The surface this binder covers is part helix and part loop, with aromatic and aliphatic side chains lying beside exposed backbone and a scattering of charges. It belongs to a metal-binding protein from Thermoproteota, and the sequence used may be a single domain of it.

Target: MGSKISEEDLKKVLTTTAPEKTTDPKKRWVERMVKSAKKYHKICPYFDKKLGNCFIKQLKYEKTTKCDRDGKFEGCPVFIAYLEEKYDQYKSMGGPLPMDFRDLTTLV

The design is a 74-residue minibinder that meets this surface with its first helix.

Starting binder: NPLSRAEIIRILNRMIIITRLQIHLNEDEVEYLEEEKKESDDPEKVQRKIEMHQRIIRTLKIILAILEAMVAAQ

Structure prediction before any mutation:
Amino acid sequence: MGSKISEEDLKKVLTTTAPEKTTDPKKRWVERMVKSAKKYHKICPYFDKKLGNCFIKQLKYEKTTKCDRDGKFEGCPVFIAYLEEKYDQYKSMGGPLPMDFRDLTTLV
Amino acid sequence: NPLSRAEIIRILNRMIIITRLQIHLNEDEVEYLEEEKKESDDPEKVQRKIEMHQRIIRTLKIILAILEAMVAAQ
């Protein structure tokens, strides 16, 4: 193995030796959205009371669409995964991230 | 290739789910604003927001009825 360092090798070393960030920006944003959603929602905003279904599960074509938490969205993995998906959508579109749950634009 | 009947029904059903969700979210917003109005410094401004969401709900219910009729006609 040669001792000469290419530009690609130097970039790799610099990226692998940089201190790891202590918090994930996606995770922080999702936590902000959950916190803000709790300010004005007592029951999960995606809970279909009429049919007992989760709107998120319906939109994802899951085999079972029933909400198994009776509308409790705190700690719900379906709700969290949906917010993570929204983060990725906002980042891919290049627009500013909403700072409050009420400002989500896709499917509101 | 033109869309199959099954593909058209699938698209319409997805639009129905989205429309129901939008109705639900607007109804939740009205409920929240009714409580906000009780303690607001400017209850007329809050009332105008409530009326805006109610108009949106009425429009969405018309769209839902049209979508449901389109599915039934397939």

The structures and binding effects described here are computed, so take them as plausible estimates rather than measurements. Each round edits the reference, meaning the best binder so far.

## Round 1: D28Y

The binder's Asp28 only grazes the target's His41 and Pro45. With tyrosine there, the design is predicted to bind better, and it becomes the reference. The ring rests against both residues, while binder Glu36 gains a salt bridge to target Arg102. Replacing a short acid with a side chain that engages this loop probably helps.

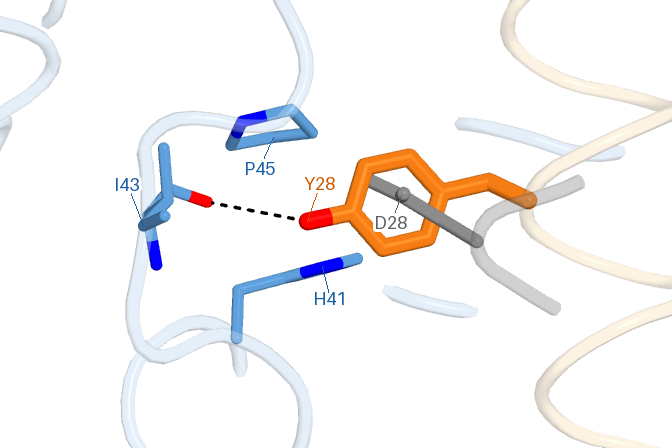
D28Y, with the old side chain in gray, the new one in orange, and target His41, Ile43 and Pro45 in blue. Here and below, any dashes link polar atoms that lie close in one sampled model; only those that persist from model to model count as bonds in the text.

## Round 2: Q22I

Isoleucine replaces binder Gln22, which brushes the target's Val108. Predicted binding is about the same, so the reference stays. Ile22 makes only faint contact with target Thr106, apparently too little to matter.

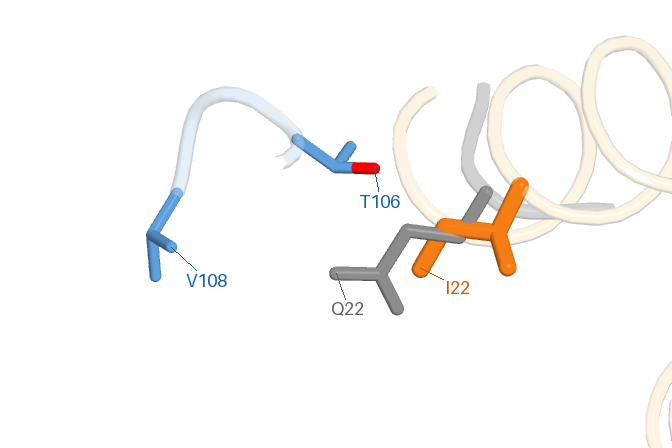
Q22I beside target Thr106 and Val108.

## Round 3: R20K

The binder's Arg20 lies against target Phe55, and lysine preserves its charge. The result is a predicted loss. Lys20 still touches Phe55, so the contacts don't explain it, though arginine's flat guanidinium group may suit the ring better.

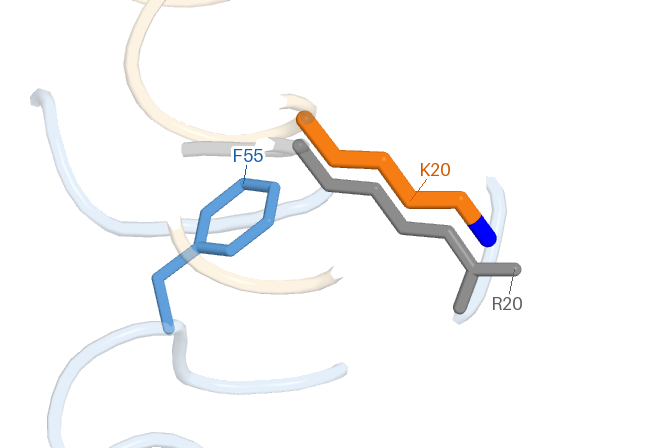
R20K beside target Phe55.

## Round 4: Q22F

Binder Gln22, with its light touch on target Val108, now becomes phenylalanine. The modelled interaction gets weaker. Both the new ring and binder Leu25 meet target Thr106, but binder Glu36 loses its salt bridge to target Arg102. A bulky ring here may disturb how the helix sits.

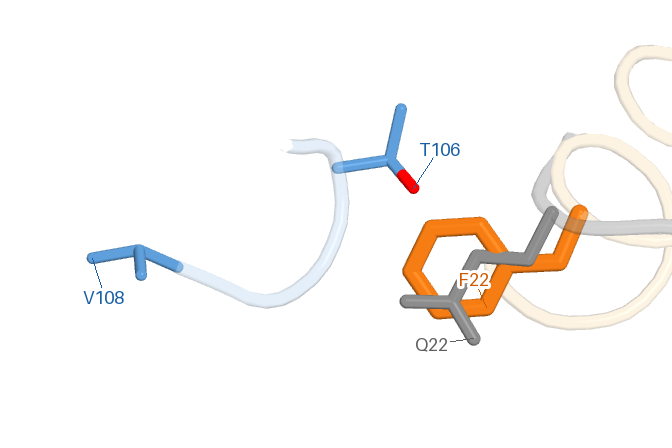
Q22F with target Thr106 and Val108.

## Round 5: L21V

This edit shortens binder Leu21, which nestles against the target's Tyr46 and Phe55. The design is predicted to bind far worse. Valine still reaches both rings, but probably fills the space beside them less well. It also branches next to the backbone, which generally suits a helix poorly.

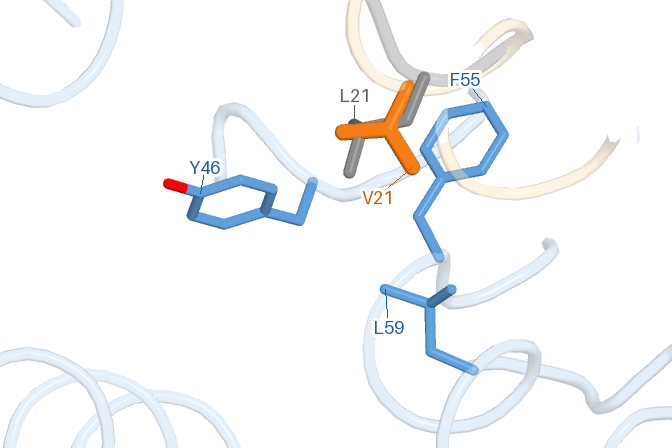
L21V among target Tyr46, Phe55 and Leu59.

## Round 6: L25W

Tryptophan takes over from binder Leu25, which contacts the target's Pro45, Tyr46 and Thr105. This brings a predicted loss. Trp25 hydrogen-bonds to the Pro45 backbone and touches target Tyr46, Thr105 and Val108. Elsewhere, binder Ile18, Tyr28 and Glu36 lose their respective contacts with target Leu59, Pro45 and Arg102. Making room for the large ring seems to cost contacts along the helix.

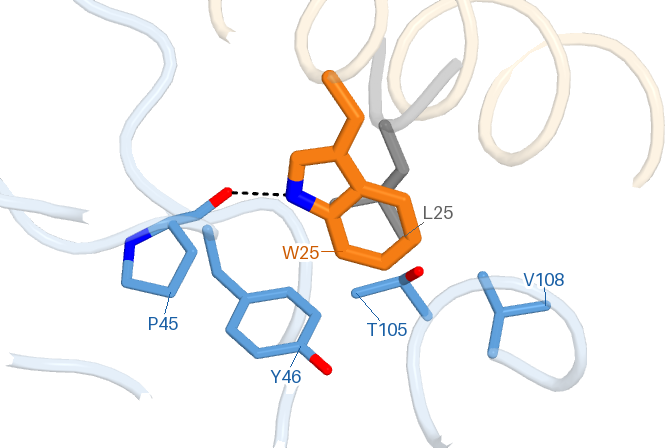
L25W with target Pro45, Tyr46, Thr105 and Val108.

## Round 7: E29R

Binder Glu29 forms a salt bridge with target Arg102 and leans on Thr106 nearby. Reversing its charge leaves predicted binding about level, and the edit is not kept. Arg29 hydrogen-bonds to the Arg102 backbone, and binder Tyr32 gains packing and a hydrogen bond with target His41. These may offset the lost salt bridges from binder positions 29 and 36, and binder Leu25's lost contact with target Pro45.

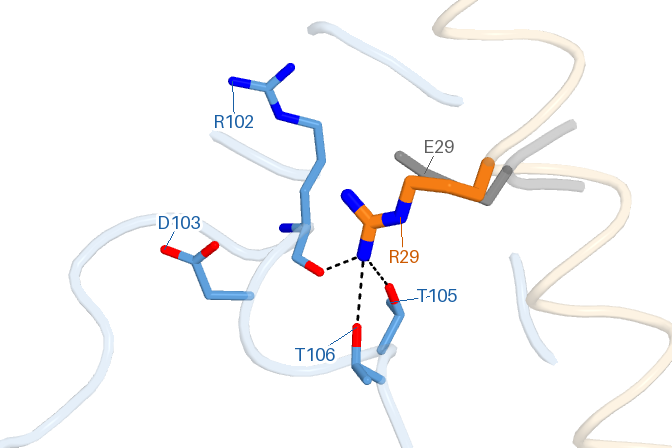
E29R near target Arg102, Asp103, Thr105 and Thr106.

## Round 8: L25S

Small, polar serine replaces binder Leu25 against the target's Pro45, Tyr46 and Thr105. The variant is predicted to bind worse. Ser25 finds no lasting contact, and the binder shifts. Its Tyr28 leaves target Pro45 and hydrogen-bonds to the backbone of target Tyr40, while its Glu36 salt bridge disappears. Together with the tryptophan result, this suggests that position 25 needs a medium-sized hydrophobic side chain.

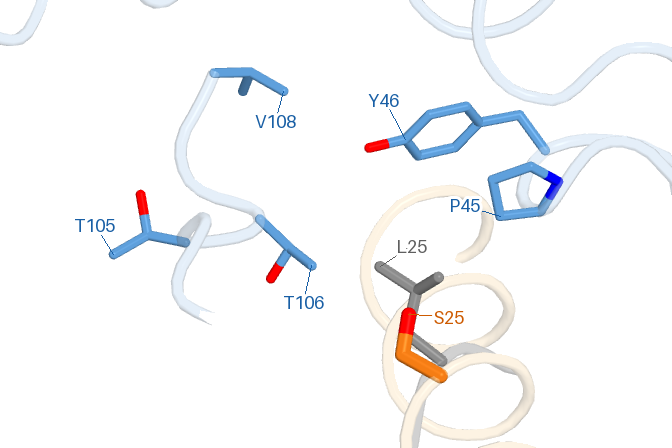
L25S with target Pro45, Tyr46, Thr105, Thr106 and Val108.

## Round 9: I17F

The binder's Ile17, seated on Gln58 and Leu59 of a target helix, becomes phenylalanine. A large predicted loss follows. Phe17 merely skims those residues and target Glu62. The rigid ring probably cannot settle where the compact isoleucine fits.

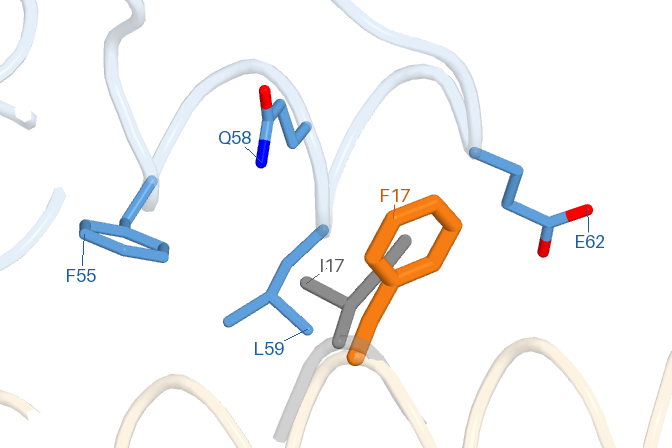
I17F beside target Phe55, Gln58, Leu59 and Glu62.

## Round 10: Y28R

Arginine replaces binder Tyr28, which covers target His41 and Pro45. The modelled interaction is about as strong as before, so tyrosine stays. Arg28 hydrogen-bonds to His41, and this polar contact may compensate for the ring's packing.

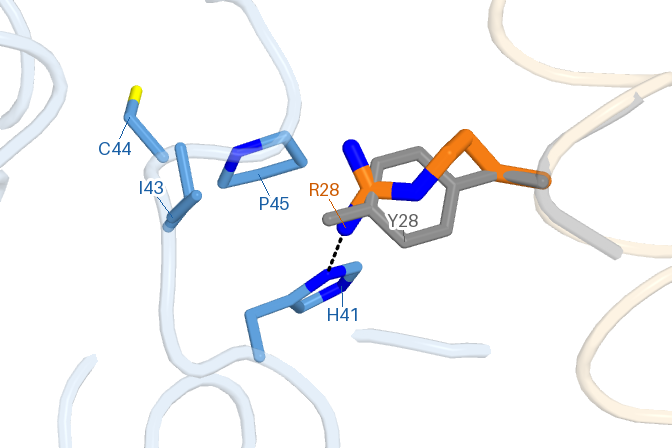
Y28R with target His41, Ile43, Cys44 and Pro45.

## Round 11: H24Q

In the reference, binder His24 hydrogen-bonds to the backbone of target Pro45 and touches target Phe55. Glutamine gives a predicted gain, and H24Q joins D28Y in the new reference.

Gln24 bonds to the target backbone at both Pro45 and Phe47. Binder Ile17 also reaches target Phe55, and binder Gln22 hydrogen-bonds to target Thr106. Histidine makes both backbone bonds in the starting design, so the flexible amide's advantage may lie in satisfying the loop while letting its neighbours settle.

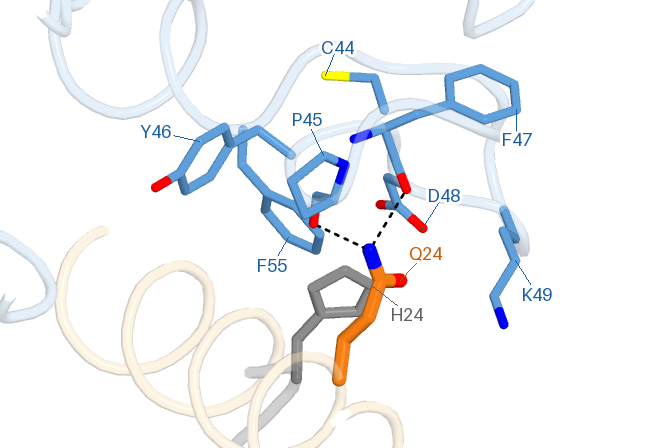
H24Q beside the target's Cys44 to Lys49 loop and Phe55.

## Round 12: L21M

Binder Leu21, against target Tyr46 and Phe55, changes to methionine. Predicted binding holds steady, and leucine is retained. Met21 touches both rings and target Leu59. Binder Gln24 and Leu25 gain contacts, but those just acquired by binder Ile17 and Gln22 vanish. Unlike valine, methionine seems long enough to fill this space.

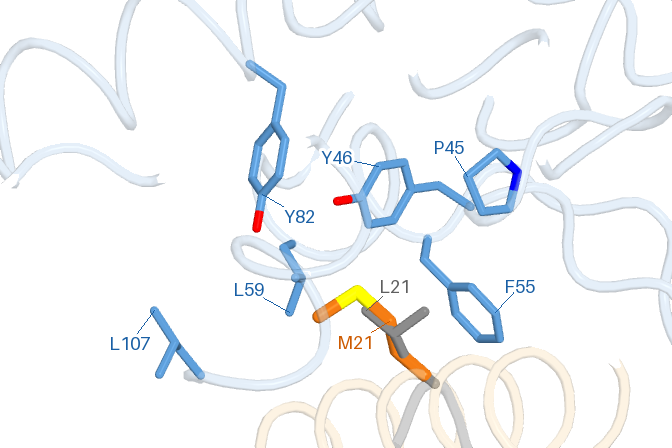
L21M among target residues including Tyr46, Phe55 and Leu59.

## Round 13: R10Y

Tyrosine replaces binder Arg10, which rests on target Tyr61. There is no clear predicted change, and the reference stands. Tyr10 keeps that contact, while binder Ile17 slips off target Phe55. Either side chain apparently offers Tyr61 an adequate surface.

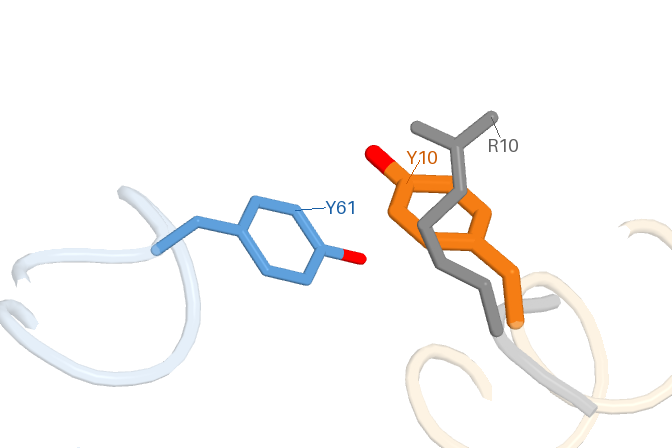
R10Y next to target Tyr61.

## Round 14: Y32W

The binder's Tyr32 lies against target Tyr40 and Arg102, and tryptophan enlarges its ring. The design is predicted to bind about equally well and is set aside. Trp32 has the same partners, so the extra surface seems to add little.

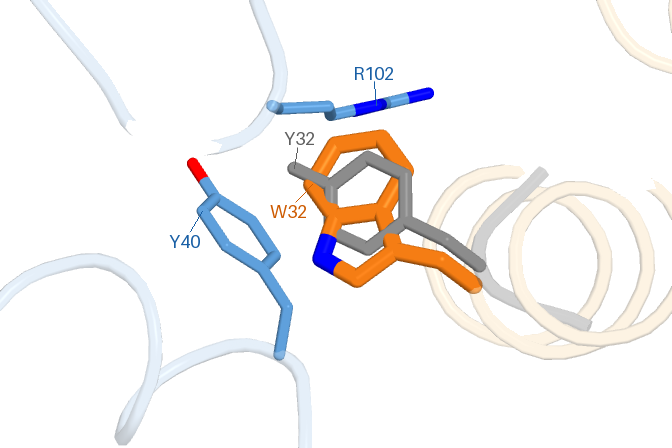
Y32W with target Tyr40 and Arg102.

## Round 15: Y28L

Leucine takes the place of binder Tyr28 on target His41 and Pro45. Modelled binding hardly moves, leaving the reference as it is. Leu28 contacts both residues. With tyrosine, arginine and leucine performing alike, the earlier predicted gain probably owes more to replacing aspartate than to adding an aromatic ring.

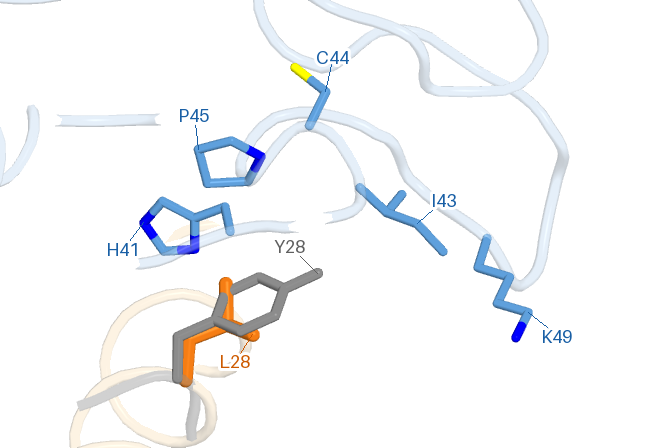
Y28L near target His41, Ile43, Cys44, Pro45 and Lys49.

## Round 16: Y32E

Binder Tyr32, alongside target Tyr40 and Arg102, becomes glutamate. The predicted effect is neutral, and tyrosine remains. Glu32 touches the same pair, binder Glu29 adds packing against Arg102, and binder Gln22 loses its bond to target Thr106. Position 32 does not appear to require a ring.

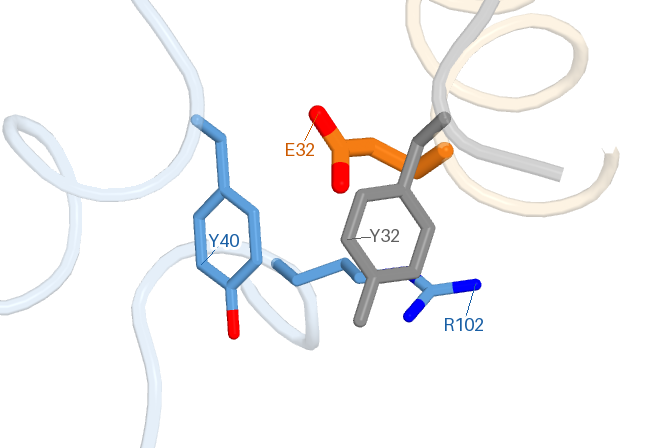
Y32E beside target Tyr40 and Arg102.

## What this target wants

The best design carries D28Y+H24Q and is predicted to bind far better than the start, with a confidently modelled interface.

Final binder: NPLSRAEIIRILNRMIIITRLQIQLNEYEVEYLEEEKKESDDPEKVQRKIEMHQRIIRTLKIILAILEAMVAAQ

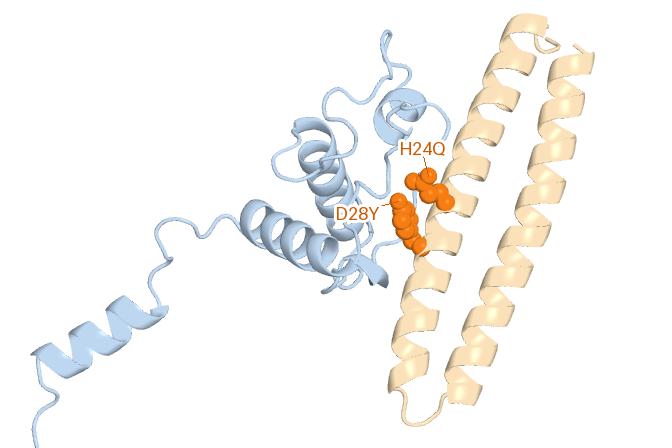
The final complex, with the target in pale blue, the binder in pale orange and the D28Y+H24Q side chains as orange spheres.

The predictions favor a closely fitted aliphatic core. Binder Ile17 sits on target Phe55, Gln58 and Leu59, leucine or methionine at 21 meets target Tyr46 and Phe55, and binder Leu25 lies on target Tyr46 and Thr106. Size and shape seem critical: phenylalanine at 17 and valine at 21 bring the largest predicted losses, and tryptophan and serine at 25 are also disfavored.

Around this core, the predictions prefer glutamine at binder position 24 to hydrogen-bond with the target's loop backbone. They favor arginine over lysine at 20, where the final design touches target Phe55 and forms a salt bridge with target Asp48. At 28, tyrosine, leucine and arginine all engage target His41, whereas aspartate is best avoided.

Binder positions 10, 29 and 32 tolerate the replacements tried, and 22 accepts isoleucine but not phenylalanine. Added bulk is no dependable route to a predicted gain, since a new local contact can come with losses elsewhere along the helix.